Nanobody design against a DUF1795 domain-containing protein

Target, a DUF1795 domain-containing protein from Planctomycetaceae (possibly a single domain of it): MSKTYASAGIQFIYPEDWELTEERGRDELTVSVNDGGTAQWSITLLREQPDPRHVLDQAVQAFREEYDELDIDESTLDLADQPALAVDLDFACFELLNSAFLRAFSVPGRTVLVLYQMTDHELEFLEPIFEAINSSLKIESAGD

Starting nanobody (VHH): EVQLVESGGGLVQAGGSLRLSCVASGIDIGDDFMAWYRQPPGNERDWVATIYDDRTKYADSVKGRFTVSRDNAKNTLYLQMNSLEPEDTATYYCWDFDYNIWGQGTLVTVSS

Predicted complex (target, then binder):
Amino acid sequence: MSKTYASAGIQFIYPEDWELTEERGRDELTVSVNDGGTAQWSITLLREQPDPRHVLDQAVQAFREEYDELDIDESTLDLADQPALAVDLDFACFELLNSAFLRAFSVPGRTVLVLYQMTDHELEFLEPIFEAINSSLKIESAGD
Amino acid sequence: EVQLVESGGGLVQAGGSLRLSCVASGIDIGDDFMAWYRQPPGNERDWVATIYDDRTKYADSVKGRFTVSRDNAKNTLYLQMNSLEPEDTATYYCWDFDYNIWGQGTLVTVSS
């Protein structure tokens, strides 16, 4: 079964048994869903509209500061009917292989960062779920 | 019991067409988020097509050749595959997000 989040001009589906949290800062909102374990999907909306490349570079740098060996693969793809800059990261954490996926793009009024991650053991099972969340994502322009 | 059962696979010549079916039982597929995936021999599973809320999306490799649809009266998801190429050879799987269930797959072999 699934649930729909629909607030703050964004909408997406997620598994019914995942936990949803919202974190609001001065100029940003982050909505996250997680399975109660290591799997997490999040979207961050940035009202000051920083350059998506800059947002991605800062996020990647945070991973570099936490993990010694970080494999980085850059590309572009579509997300929420927008061209998005994409970075795929692979790293080890406590002897478990992990993957993190970052997507950044601009919409009118906001810069968007989508981040999701899972362990290597979960890839085959969770990748379709994350792709479904991504495919369901709709974003309205600010003020619409 | 909840099941998805794929059928319609087989051997077909390049340029040919097949229609795959995914019949659901024990659940009503309604307007669920559903997808087709495929796994070529010896390779990872790849996304093919998605249907959700009357929206459809396709992998670049199949866009324009494949069409996903559903018939709620028959509780069935379809994949129409046209202009088949040898690279389309794979086991095709149906997936329902709302129940997180997979079918057992149907093999499509495209000969040159």

The site joined the target's N-terminus and its strand at Ile13 to Pro15 with a helical stretch from Glu124 to Ser136. In the starting design, CDR3 residues Trp95 and Phe97 covered a largely hydrophobic patch around target Ile13, Pro128, Ile129 and Ala132, while CDR2 lay near target Asp81 and Lys138. Residues are numbered sequentially along each chain, not by an antibody scheme. All structures and binding effects described here were computed, and none was measured.

The first mutant, Phe33Leu + Asp98Gly + Tyr99Lys, ranked worse than the starting design. Leu33 still lay against target Ile13 and Ala132 but no longer reached Ser135. Gly98 kept a backbone hydrogen bond with target Met1 and lost the bond to Ser2, while Lys99 only grazed the Met1 that the tyrosine had rested on. Any of these losses could have contributed.

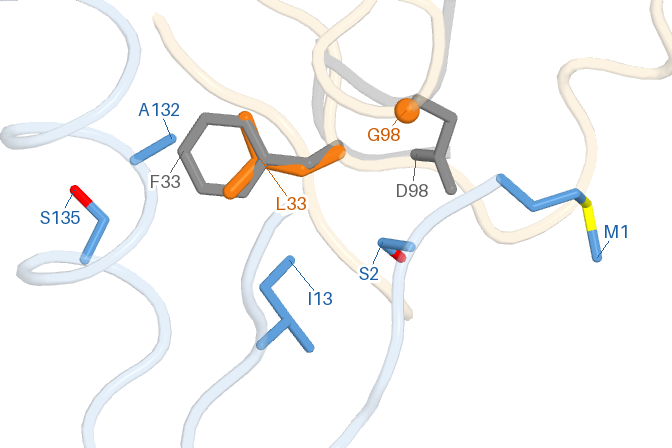
Phe33Leu and Asp98Gly near target Met1, Ser2, Ile13 and Ala132, with old side chains in gray, new ones in orange and target residues in blue. Dashes in these pictures mark polar contacts in a single prediction; the text goes by what most predictions agree on, which may be fewer bonds.

Tyr52Leu + Tyr99Asp + Asn100Trp was expected to be a much weaker binder than the starting design. Tyr52 had contacted target Ile13 and Ser136, Tyr99 target Met1, and Asn100 target Phe125. The mutant could not be placed reliably on the target, so there were no new contacts to interpret.

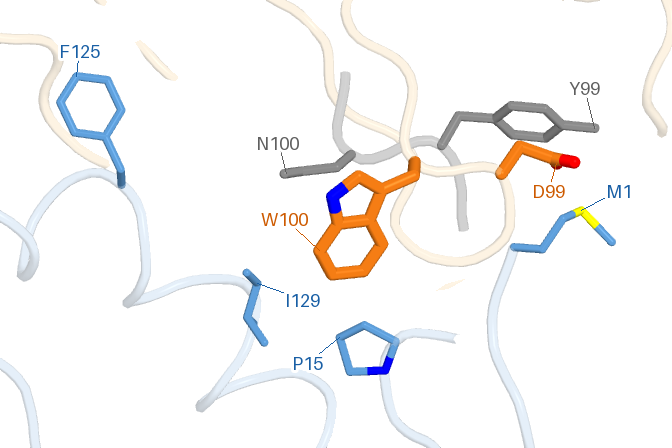
Asn100Trp and Tyr99Asp with target Met1, Pro15, Phe125 and Ile129.

Phe33Leu alone ranked about level with the starting design, which remained the running best. The smaller side chain kept target Ile13 and Ala132 and gave up Ser135, while binder Lys57 settled against that serine and binder Arg55 against target Lys138. An aromatic ring thus seemed unnecessary here, and the first mutant's loss probably involved position 98 or 99.

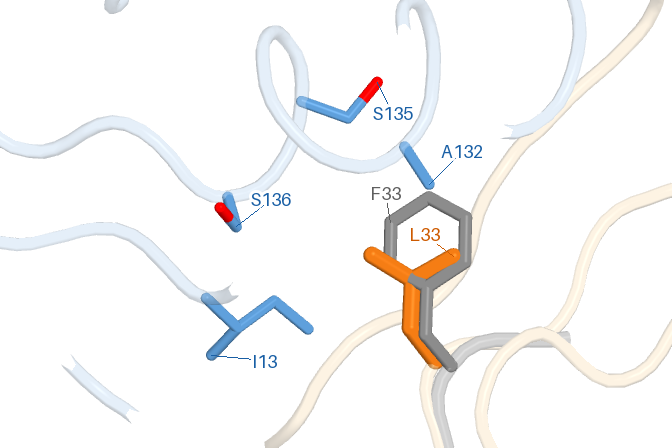
Phe33Leu with target Ile13, Ala132, Ser135 and Ser136.

Phe33Leu + Asp53Glu ranked better and became the running best. Leu33 behaved as before. In CDR2, Asp53 had hardly reached target Lys138, whereas glutamate, one methylene longer, formed a salt bridge with it. Since the leucine alone had made no clear difference, the gain probably came from the longer acid.

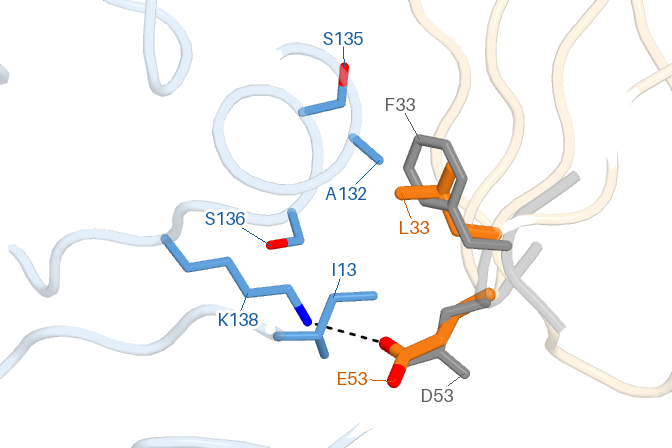
Phe33Leu and Asp53Glu with target Ile13, Ala132 and Lys138.

Adding Tyr52Trp + Arg55Tyr to that design made it rank far worse. Tyr52 had sat against target Ile13 and Ser136, and Arg55 had paired with target Asp81 while lying along Lys138. No dependable binding mode emerged. Crowding by the larger ring and loss of the charge pair were both plausible causes.

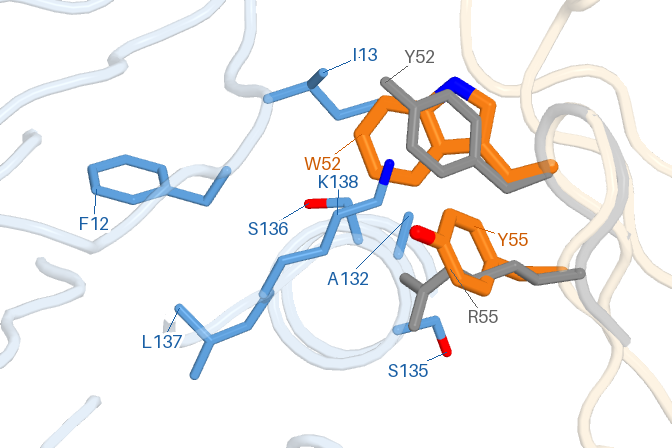
Tyr52Trp and Arg55Tyr, overlaid on the earlier design's pose, with target Ile13, Ser136 and Lys138.

With Trp95Ile, the nanobody was expected to be a far weaker binder than the running best. The CDR3 tryptophan had spanned Pro128, Ile129 and Ala132 on the target helix, and without it the model found no convincing placement. This single change suggested that hydrophobicity alone was not enough and that the broad indole ring mattered.

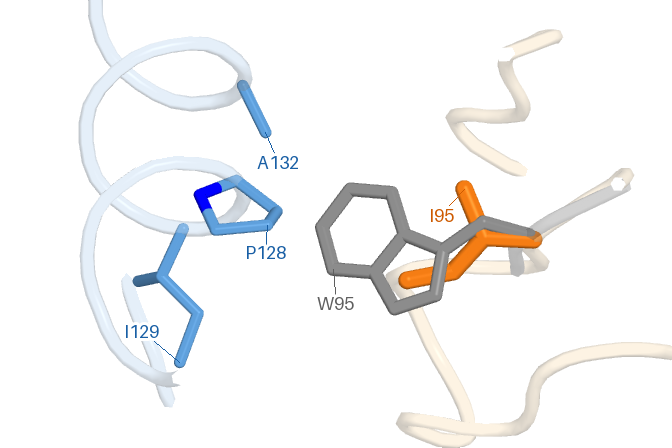
Trp95Ile, overlaid on the earlier design's pose, with target Pro128, Ile129 and Ala132.

Lys57Arg ranked better and joined Leu33 and Glu53 in the running best. The CDR2 lysine had made a salt bridge with target Asp81 and touched Ser135. Arginine paired with target Glu131 instead, stayed against Ser135, and hydrogen-bonded to both that serine and the backbone of Asp78. Its guanidinium group can donate hydrogen bonds in several directions, which probably suited this cluster of acceptors. Elsewhere, binder Arg55 gained a bond to the backbone of target Ser136, and binder Asp98 gained packing against target Met1 and a bond to the Ser2 backbone.

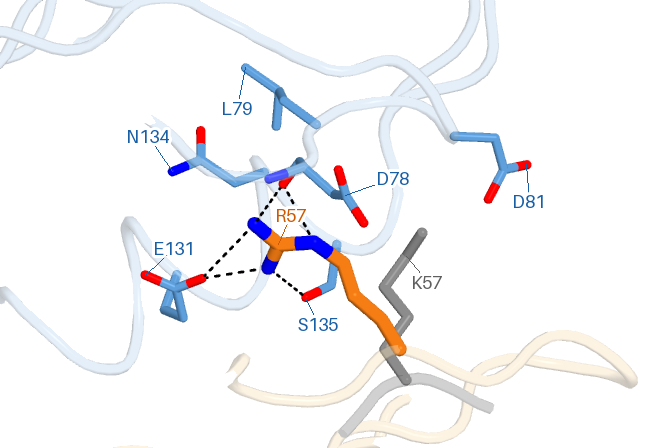
Lys57Arg with target Asp78, Asp81, Glu131 and Ser135.

Leu33Asp + Phe97Leu + Asp98Asn fell far below the running best. Phe97 had been nestled among target Ser2, Ile13, Tyr14, Pro15, Ile129 and Ala132, and Asp98 had held the target's N-terminus. The mutant's position on the target was uncertain. Shrinking the central ring could have been costly, as could putting a charge beside target Ile13 and Ala132 in place of Leu33, but the effects could not be separated.

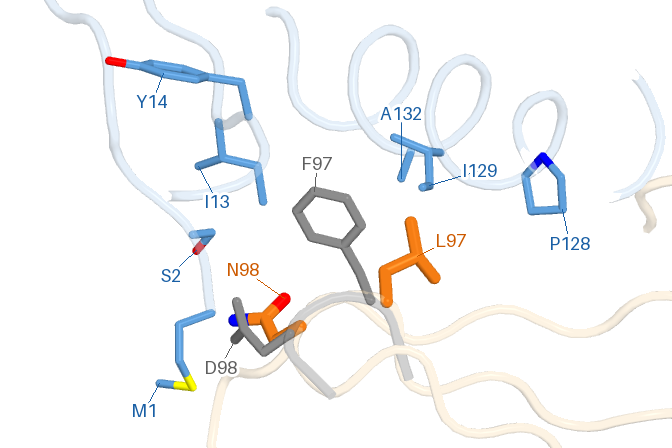
Phe97Leu and Asp98Asn, overlaid on the earlier design's pose, with target Met1, Ser2, Ile13, Tyr14 and Ile129.

The CDR2 mutant Tyr52His + Arg55Glu + Arg57His ranked far worse. His52 kept target Ile13 but lost Ser136. Glu55 formed a salt bridge with target Lys138 but gave up the bond to the Ser136 backbone. His57 merely brushed target Asp81 and Ser135, keeping none of the arginine's polar bonds. In the framework, Tyr37 gained a hydrogen bond to target Glu131 as Trp47 lost contact with it, and in CDR3 Asp98 lost its bond to the target Ser2 backbone. The new interactions apparently did not make up for the losses.

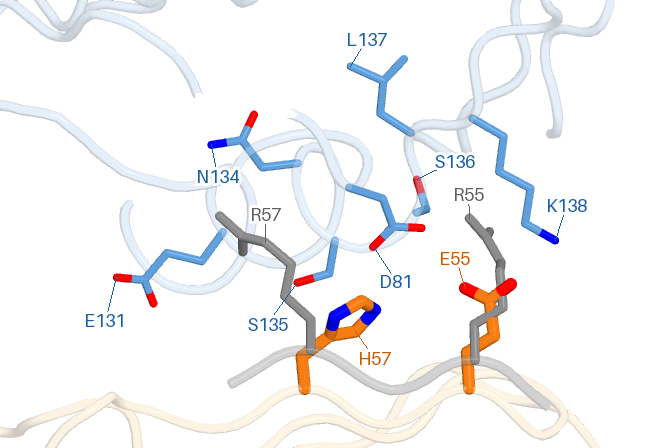
Arg57His and Arg55Glu with target Asp81, Glu131, Ser135 and Lys138.

Leu33Ile was expected to be a weaker binder than the running best. Both isomers contacted target Ile13 and Ala132, so the local contacts did not explain the result. Farther off, binder Arg55 traded its bond to the target Ser136 backbone for a salt bridge with Asp81, and binder Asp98 lost the contacts it had gained with Lys57Arg. Branching closer to the backbone may have shifted how the nanobody sat.

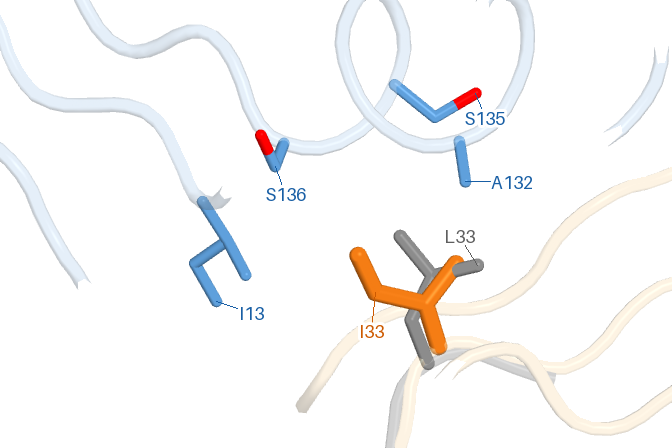
Leu33Ile with target Ile13, Ala132, Ser135 and Ser136.

Leu33Pro + Arg55Tyr + Phe97Tyr ranked far worse and gave no trustworthy complex. Proline may have distorted CDR1 beside target Ile13 and Ala132, and Tyr97 would have brought a hydroxyl into the mostly nonpolar surroundings of the phenylalanine. The arginine that contacted target Ser136 and Lys138 was also gone, so no one change could be blamed.

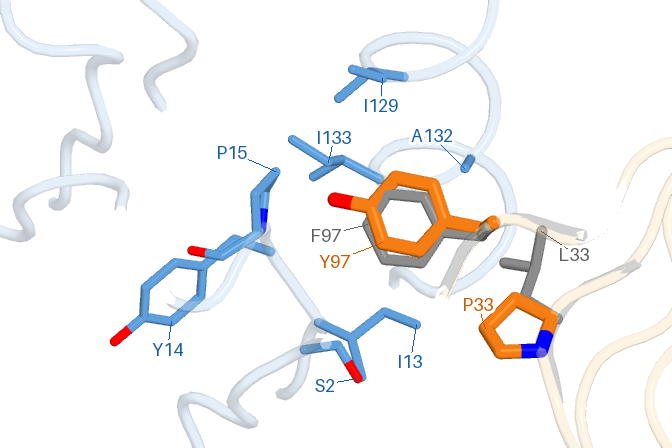
Phe97Tyr and Leu33Pro, overlaid on the earlier design's pose, with target Ile13, Tyr14, Pro15, Ile129 and Ala132.

For Arg55Tyr + Tyr99Phe, much weaker binding was predicted. Tyr55 only skimmed target Ser135 and Lys138, where arginine had lain along Lys138 and bonded to the Ser136 backbone. Phe99 still rested on target Met1, although neighbouring Asp98 lost its packing there and its bond to the target Ser2 backbone. Position 55 looked the likelier cause, but neither change was tested alone.

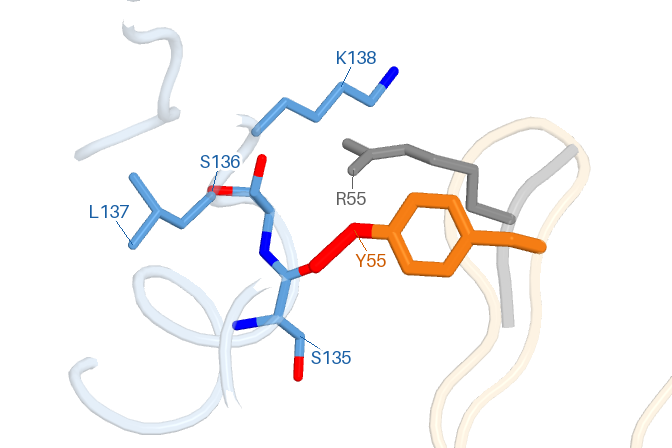
Arg55Tyr with target Ser135, Ser136, Leu137 and Lys138.

Gly30Asp + Asp32Arg + Asn100Arg ranked better, and all three changes passed into the running best. The two CDR1 positions made no consistent contact with the target before or after. Asn100 had scarcely touched target Phe125 and Ile129, whereas Arg100 lay across Pro15 and Ile129 and formed a salt bridge with target Asp17. Framework Arg45 also gained a salt bridge with target Glu124. These contacts did not establish which change was responsible.

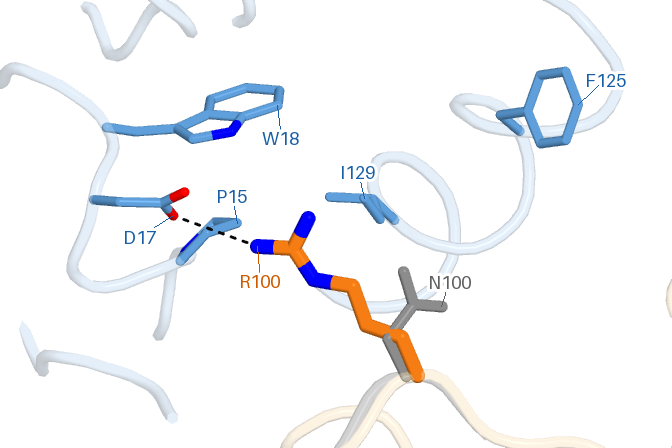
Asn100Arg with target Pro15, Asp17, Phe125 and Ile129.

Arg57Tyr + Phe97Gly was expected to be a far weaker binder. It removed both the arginine that linked target Asp78, Glu131 and Ser135 and the ring at the centre of the hydrophobic patch. No reliable pose was found, and either loss might have been enough.

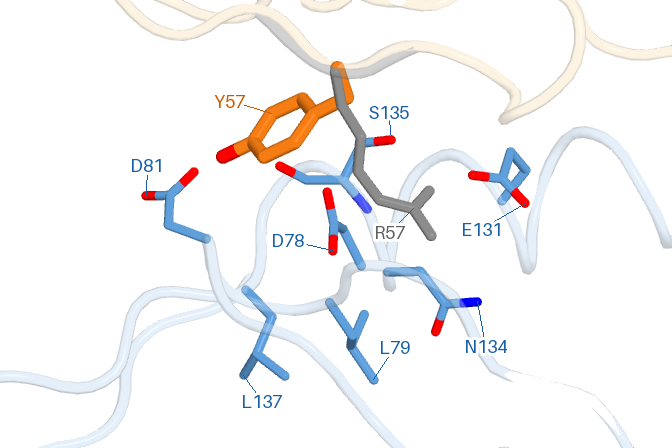
Arg57Tyr, overlaid on the earlier design's pose, with target Asp78, Glu131 and Ser135.

The reversion Arg100Asn ranked about the same as the running best, which kept its arginine. Asn100 lost target Pro15 and Asp17 and only grazed Ile129. The salt bridge from binder Arg45 to target Glu124 and the bond from binder Arg55 to target Ser136 also disappeared. Arg100 therefore seemed to add little despite its contacts. The earlier gain may have owed something to Gly30Asp and Asp32Arg, for reasons the contacts did not reveal.

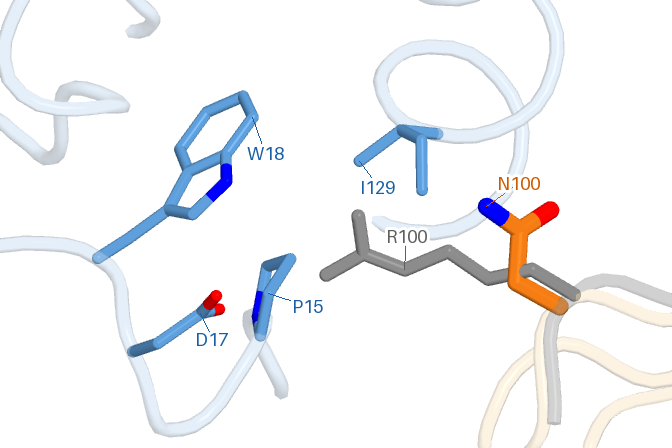
Arg100Asn with target Pro15, Asp17, Trp18 and Ile129.

The best design overall carried Gly30Asp + Asp32Arg + Phe33Leu + Asp53Glu + Lys57Arg + Asn100Arg. It ranked far better than the start, and its interface was predicted with confidence.

Final nanobody: EVQLVESGGGLVQAGGSLRLSCVASGIDIDDRLMAWYRQPPGNERDWVATIYEDRTRYADSVKGRFTVSRDNAKNTLYLQMNSLEPEDTATYYCWDFDYRIWGQGTLVTVSS

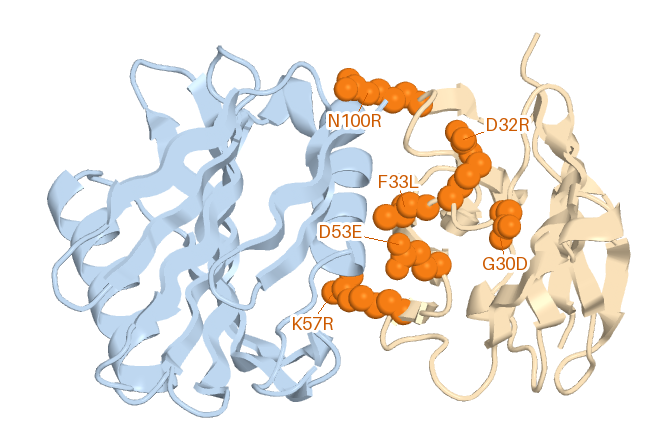
The final complex, with the target in pale blue, the binder in pale orange and side chains that differ from the start as orange spheres.

The predictions favored an aromatic core, with binder Trp95 on target Pro128, Ile129 and Ala132, and binder Phe97 between that helix and the Ile13 to Pro15 strand. The case for tryptophan rested on a single change, whereas Phe97 was only replaced alongside other residues. At binder position 33, leucine and phenylalanine served about equally, and isoleucine did worse than leucine. Binder Tyr52 against target Ile13 and Ser136, and binder Asp98 and Tyr99 at the target's N-terminus, were retained in every running best.

Around that core, the predictions favored long charged side chains. Binder Arg57, reaching target Asp78, Glu131 and Ser135, had the clearest support. Glutamate was preferred at binder position 53, although its salt bridge with target Lys138 was not among the final contacts. Every mutant that replaced binder Arg55 ranked far worse, though each carried other changes, while position 100 accepted arginine or asparagine. The changes to avoid, on this evidence, were shrinking the core aromatics and, less certainly, putting a charge or proline at position 33 or exchanging the CDR2 arginines for rings.